# A helical minibinder against a bacterial SnoaL-like domain

The starting design is a 90-residue minibinder whose second helix lies across the helices and strands of a bacterial SnoaL-like domain-containing protein, with its first helix adding contacts alongside. Every structure and binding outcome here is computed, not measured.

Target sequence: MTTSAGRSDWTDAFETKSSTAFGAAFAEDVVLEASVLRHPVTGREKVARVLETASGIYESLTFTNQVSDGDRTYLEWDAVALDGIEMQGVTVLTRNGDGLVVGAAIHHRPLDAALAFSAEMARRTSGVVDAEFFASA

Starting binder: HHHEGETEEEKRERRQREYEEALAEKRREALEAIAAGDERKVRSLFIFIVMLYQLAIVINEEVMAEAARDLLREIQELSKAVLGITLNFE

Predicted starting complex, target first:
Amino acid sequence: MTTSAGRSDWTDAFETKSSTAFGAAFAEDVVLEASVLRHPVTGREKVARVLETASGIYESLTFTNQVSDGDRTYLEWDAVALDGIEMQGVTVLTRNGDGLVVGAAIHHRPLDAALAFSAEMARRTSGVVDAEFFASA
Amino acid sequence: HHHEGETEEEKRERRQREYEEALAEKRREALEAIAAGDERKVRSLFIFIVMLYQLAIVINEEVMAEAARDLLREIQELSKAVLGITLNFE
Repeated sequence: MTTSAGRSDWTDAFETKSSTAFGAAFAEDVVLEASVLRHPVTGREKVARVLETASGIYESLTFTNQVSDGDRTYLEWDAVALDGIEMQGVTVLTRNGDGLVVGAAIHHRPLDAALAFSAEMARRTSGVVDAEFFASA
Repeated sequence: HHHEGETEEEKRERRQREYEEALAEKRREALEAIAAGDERKVRSLFIFIVMLYQLAIVINEEVMAEAARDLLREIQELSKAVLGITLNFE
């Protein structure tokens, strides 16, 4: 409220509060890997911000199956994004001894949808994750 | 008692509080978007909360999962009543 001109200040404060919501489930040292990322992303805050950004790209997201084996949970999902592009995926979440997510691996398919999703992530995560992390055109 | 010197229980309570505050914020945003007729924003907020719900389930935090589920149902009902759109998460 104190500044309307400081986009970075206002945006950072708002994003930090929203990103903390996803971060409530994450260990401090969480690592995110994904078919749409060229490199792992580490750290609770950064991973949470990446996931929040991704949530804004989907037009629909439905988790269709869940299987757990020990500290791993496998989630199948269907999604629509990018003005009607259908995609599917599997997310593998690994918990640590405290029950928090320490690893996330997100697998998008098919290839063209994954590439398009990755390019859109590059556009939206400017300033949070370097564009080189994505397969942009 | 910020983050230095926190016990493990205090850290867990802080994480739960942060989650609940985020849900409250998303509720306010969703109600505002519904009132404005902004269907894209409503869908985006709904998906954000679906992801929070799923994470709470995965880390076995029943109270957090129930809070997210209640919010999803509220948004689902209001979106249908006010905007005529159907949202699904289960």

Mutations always refer to the binder, and each candidate is built on and compared with the current lead, initially the starting design.

## Arg15Lys and Ile47Glu

Arg15 hydrogen-bonds to the target backbone and pairs with target Glu28; Ile47 packs against target Ser55 and Tyr58 through Leu61. Together, the mutations are predicted to hurt binding greatly. Lys15 loses those polar links, while Glu47 gains a backbone hydrogen bond to target Leu61 but packs less widely. Partly burying its charge may be costly.

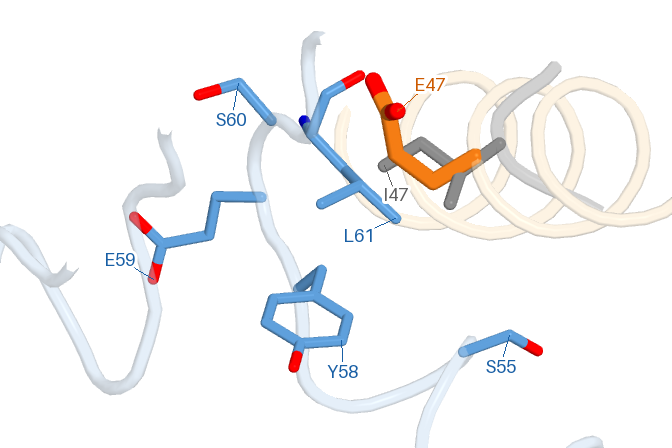
Ile47Glu near target Ser55, Tyr58 and Leu61, with the old side chain gray, the new one orange and target residues blue. Dashes in these pictures mark polar contacts in a single prediction; some don't hold up in repeat predictions, and the text doesn't count them.

## Phe48Ser and Leu55Glu

Both original residues contact target Phe22, with Leu55 also reaching target Ala25 and Phe26. Taken as a pair, the mutations appear to strongly disfavor predicted binding. The binder no longer docks reliably, probably because polar groups replace the cover over a hydrophobic patch.

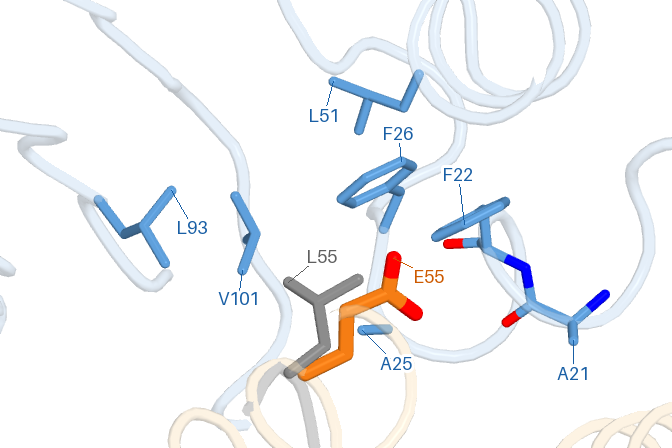
Leu55Glu near target Phe22, Ala25 and Phe26.

## Arg15Ala and Glu29Ser

Arg15 makes the polar links described above, and Glu29 has no lasting target contact. This candidate counts as neutral for predicted binding. Ala15 touches only target Ala24, suggesting that the arginine's hydrogen bonds and salt bridge are dispensable.

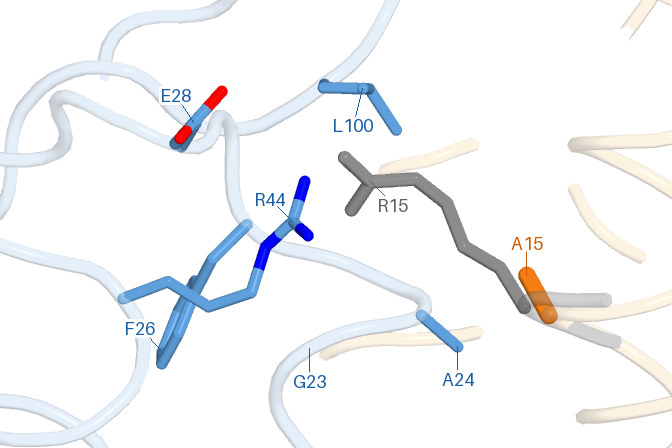
Arg15Ala near target Ala24, Glu28 and Arg44.

## Tyr19Phe, Ile47Val and Val50Ile

Tyr19 rests on target Ala24, Ile47 on the stretch around target Ser60, and Val50 on target Phe63. The combination helps predicted binding and becomes the current lead. Phe19 and Ile50 keep their partners, Val47 releases target Glu59, and binder Ser44 now meets target Gly56. Redistributing hydrophobic bulk may seat the helix better, though no single mutation can be credited.

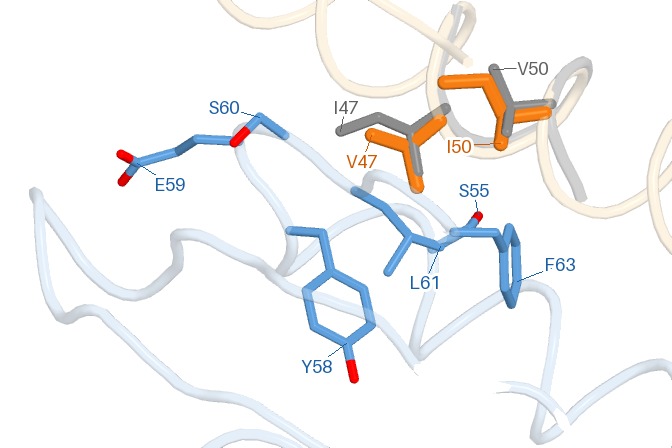
Ile47Val and Val50Ile near target Tyr58, Leu61 and Phe63.

## Phe48Tyr and Ile57Leu

Phe48 contacts target Ala21, Phe22, Glu52 and Ser55, while Ile57 grazes target Gln66. The pair appears binding-neutral in the model. Tyr48 keeps all but the Ala21 contact, and Leu57 has no steady partner. The partly polar surroundings may accommodate the added hydroxyl.

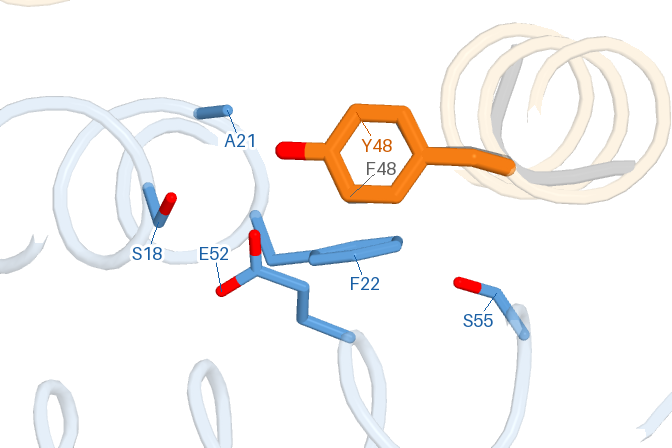
Phe48Tyr near target Phe22, Glu52 and Ser55.

## Arg43Asn and Leu52Tyr

Arg43 brushes target Glu59, and Leu52 sits against target Ala21 and Phe22. This candidate is a loss for predicted binding. Asn43 remains peripheral, while Tyr52 loses target Phe22. The ring may be too bulky here, although removing a positive charge near target Glu59 could also matter.

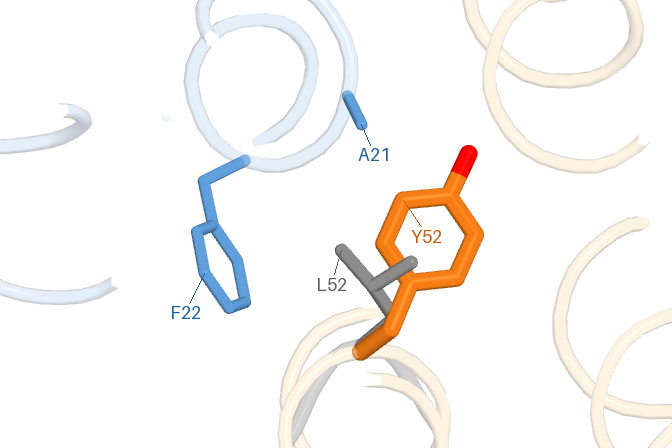
Leu52Tyr near target Ala21 and Phe22.

## Glu8Leu and Phe48Tyr

Glu8 lies near the similarly charged target Asp98, and Phe48 sits between target Phe22 and Ser55. These mutations neither help nor hurt predicted binding. Leu8 hardly reaches the target, and Tyr48 packs as in the earlier candidate. The repulsion removed is probably weak.

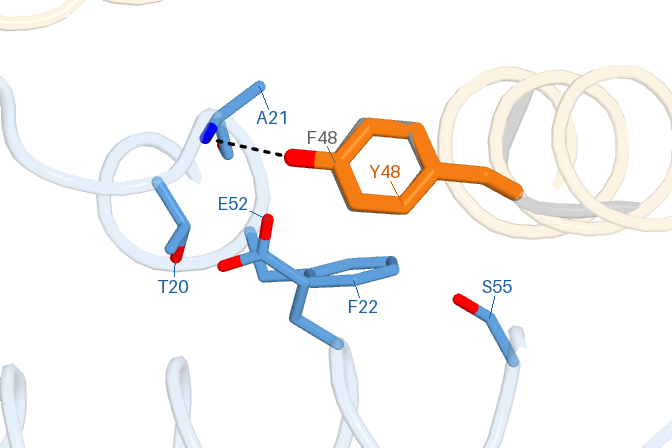
Phe48Tyr near target Ala21, Phe22 and Ser55.

## Arg15Met and Leu52Ile

In the current lead, Arg15 leans on target Leu100 and Leu52 on target Ala21 and Phe22. Together, the changes appear neutral for modelled binding. Met15 shifts to target Ala24, and Ile52 retains both partners, as suits an aliphatic side chain of the same size.

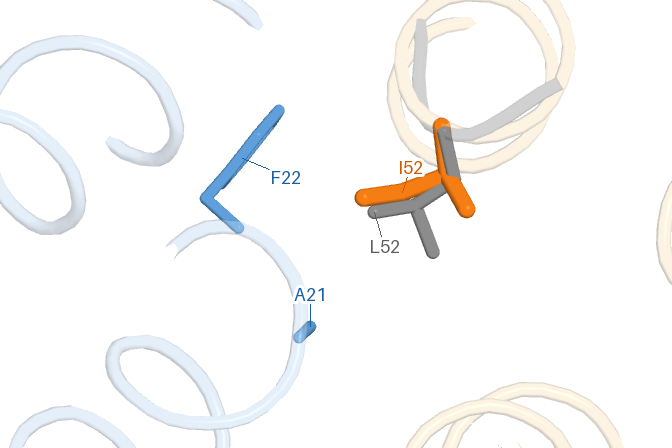
Leu52Ile near target Ala21 and Phe22.

## Ala35Glu, Val47Ile and Leu83Ala

Of these positions, only Val47 steadily contacts the target, at Ser55, Tyr58, Ser60 and Leu61. The candidate loses ground in predicted binding. Ile47 regains target Glu59, but binder Ser44 leaves target Gly56. The extra methyl group may prop the helix away, or the other mutations may affect the binder's fold.

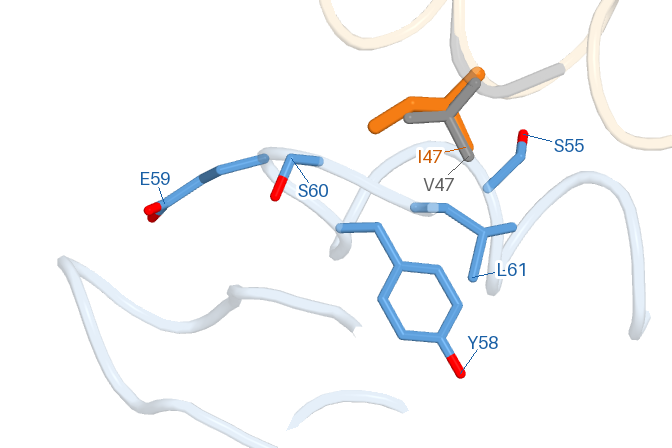
Val47Ile near target Tyr58, Glu59 and Leu61.

## Arg43Ala and Leu52Arg

Arg43 only skims target Glu59, whereas Leu52 covers target Ala21 and Phe22. The mutations hurt predicted binding. Arg52 hydrogen-bonds to the backbone of target Ala21 but, like tyrosine, gives up target Phe22. That packing may matter more than the new bond, though Arg43 is again removed too.

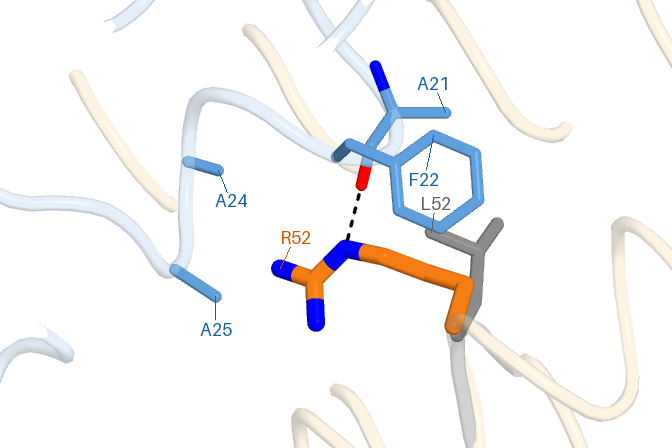
Leu52Arg near target Ala21, Phe22 and Ala25.

## Ser44Ile and Val58Tyr

Ser44 touches target Gly56; Val58 nestles against target Thr73 and Leu93, with a backbone hydrogen bond to target Arg95. The pair appears to disfavor predicted binding heavily. Ile44 keeps its partner and Tyr58 adds packing and hydrogen bonds, but the salt bridge from binder Lys26 to target Glu52 disappears, as does some central packing. The larger side chains may lever the binder out of position.

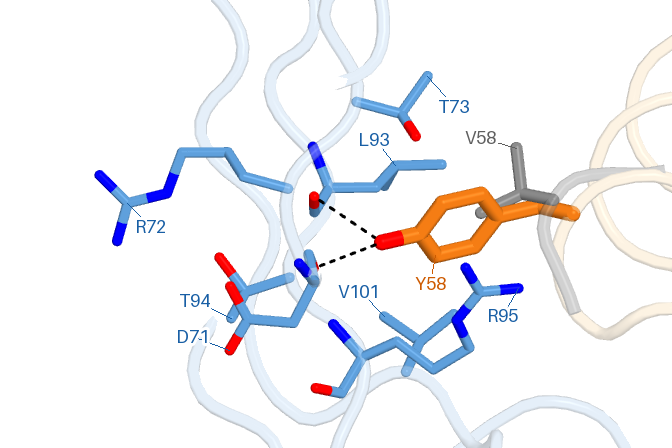
Val58Tyr near target Thr73, Leu93 and Arg95.

## Arg15His, Arg43Tyr and Leu55Ile

Arg15 contacts target Leu100, Arg43 grazes target Glu59, and Leu55 spans target Phe22, Ala25 and Phe26. This candidate is a setback for predicted binding. His15 and Tyr43 keep similar contacts, but Ile55 retains only target Phe22. Branching closer to the backbone probably fills this pocket less well.

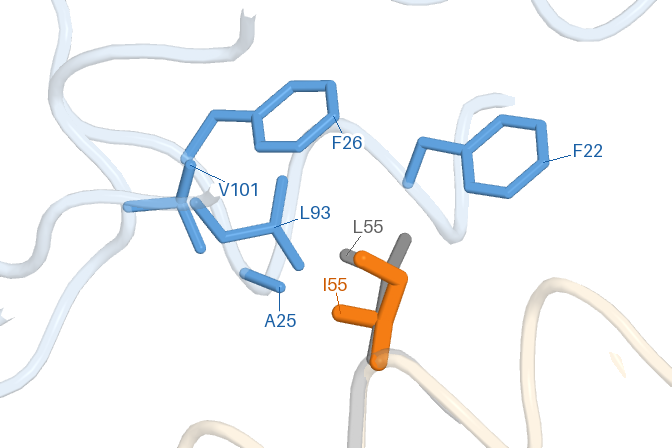
Leu55Ile near target Phe22, Ala25 and Phe26.

## Phe48Met and Leu52Ala

Both original residues touch target Ala21 and Phe22, and Phe48 also reaches target Glu52 and Ser55. The pair helps predicted binding and becomes the current lead. Both replacements keep target Phe22, while binder Phe19 gains target Ala21 and binder Glu18 pairs with target Arg44. Slimmer nonpolar side chains may let the first helix settle closer.

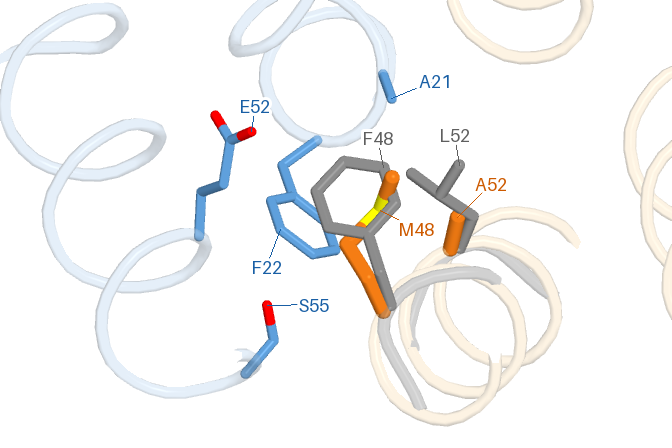
Phe48Met and Leu52Ala near target Ala21, Phe22 and Ser55.

## Ile50Phe and Val58Met

Ile50 packs against target Phe63, and Val58 against target Thr73, Leu93 and Arg95. Taken together, the mutations appear to disfavor modelled binding. Phe50 adds target Leu61 and Met58 keeps its partners, but binder Gln54 loses its hydrogen bond to target Gln66 and its contact with target Leu75. Bulk on either side may displace it.

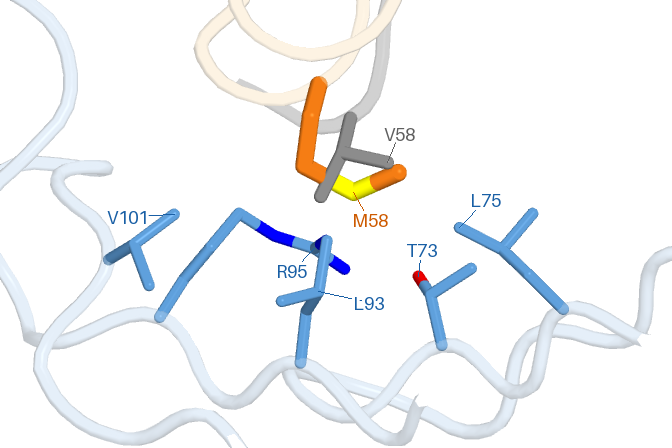
Val58Met near target Thr73, Leu93 and Arg95.

## Arg28Gln and Val47Arg

Arg28 has no steady target partner, while Val47 rests on target Tyr58, Ser60 and Leu61. This candidate is a large loss for predicted binding. Arg47 hydrogen-bonds to the target backbone but abandons target Ser60 and Leu61, and binder Ser44 loses target Gly56. A long, charged side chain seems poorly suited to this close-fitting site.

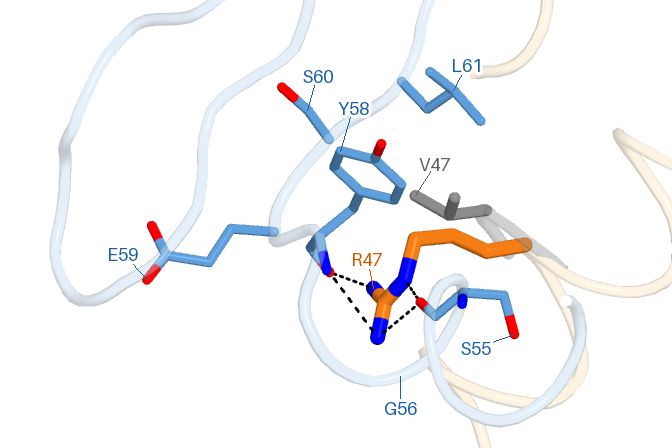
Val47Arg near target Ser55, Tyr58 and Leu61.

## Val47Ile and Ile57Val

Val47 contacts target Tyr58, Ser60 and Leu61; Ile57 just reaches target Gln66. The mutations hurt predicted binding. Val57 stays marginal, and Ile47 adds target Ser55 and Glu59, but binder Ser44 again loses target Gly56. The repeat suggests that isoleucine is a little too large, although it is never tested alone.

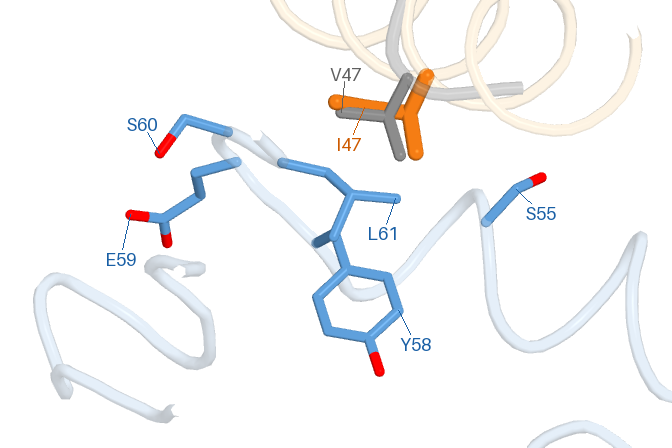
Val47Ile near target Ser55, Glu59 and Leu61.

## The final design

The best design carries Tyr19Phe, Ile47Val, Phe48Met, Val50Ile and Leu52Ala. It has a confidently modelled interface and is predicted to bind far better than the start.

Final binder: HHHEGETEEEKRERRQREFEEALAEKRREALEAIAAGDERKVRSLFVMIIMAYQLAIVINEEVMAEAARDLLREIQELSKAVLGITLNFE

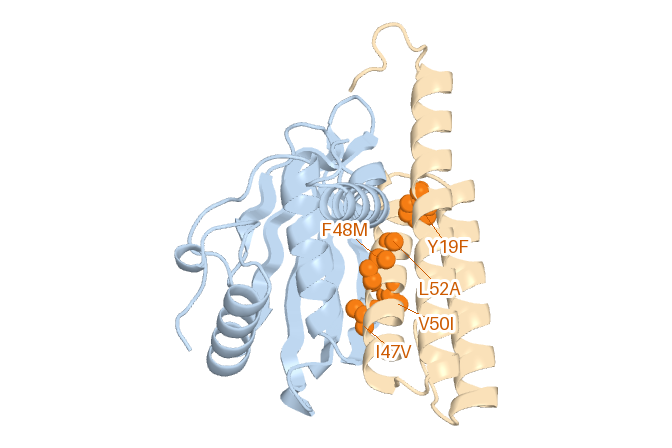
The final complex, with the target pale blue, the binder pale orange and side chains that differ from the start as orange spheres.

## What the predictions favor

The predictions favor a closely fitted, mostly nonpolar second helix, though mutations come in groups and individual preferences are inferred. Target Phe22 is covered by binder Met48, Met51, Ala52 and Leu55. Position 48 accepts aromatic rings, but methionine paired with alanine at 52 does best, and leucine suits 55.

Along the target's strands, the preferred binder residues are compact valines at 47 and 58, isoleucine at 50, and Gln54 for the hydrogen bond to target Gln66. On the first helix, binder Phe19 supplies packing, Glu18 and Lys26 form salt bridges, and position 15 tolerates neutral replacements.

The changes to avoid are charges at binder positions 47, 52 and 55, serine at 48, and added bulk at 47, 52 and 58. Extra hydrogen bonds do not appear to make up for disturbed packing.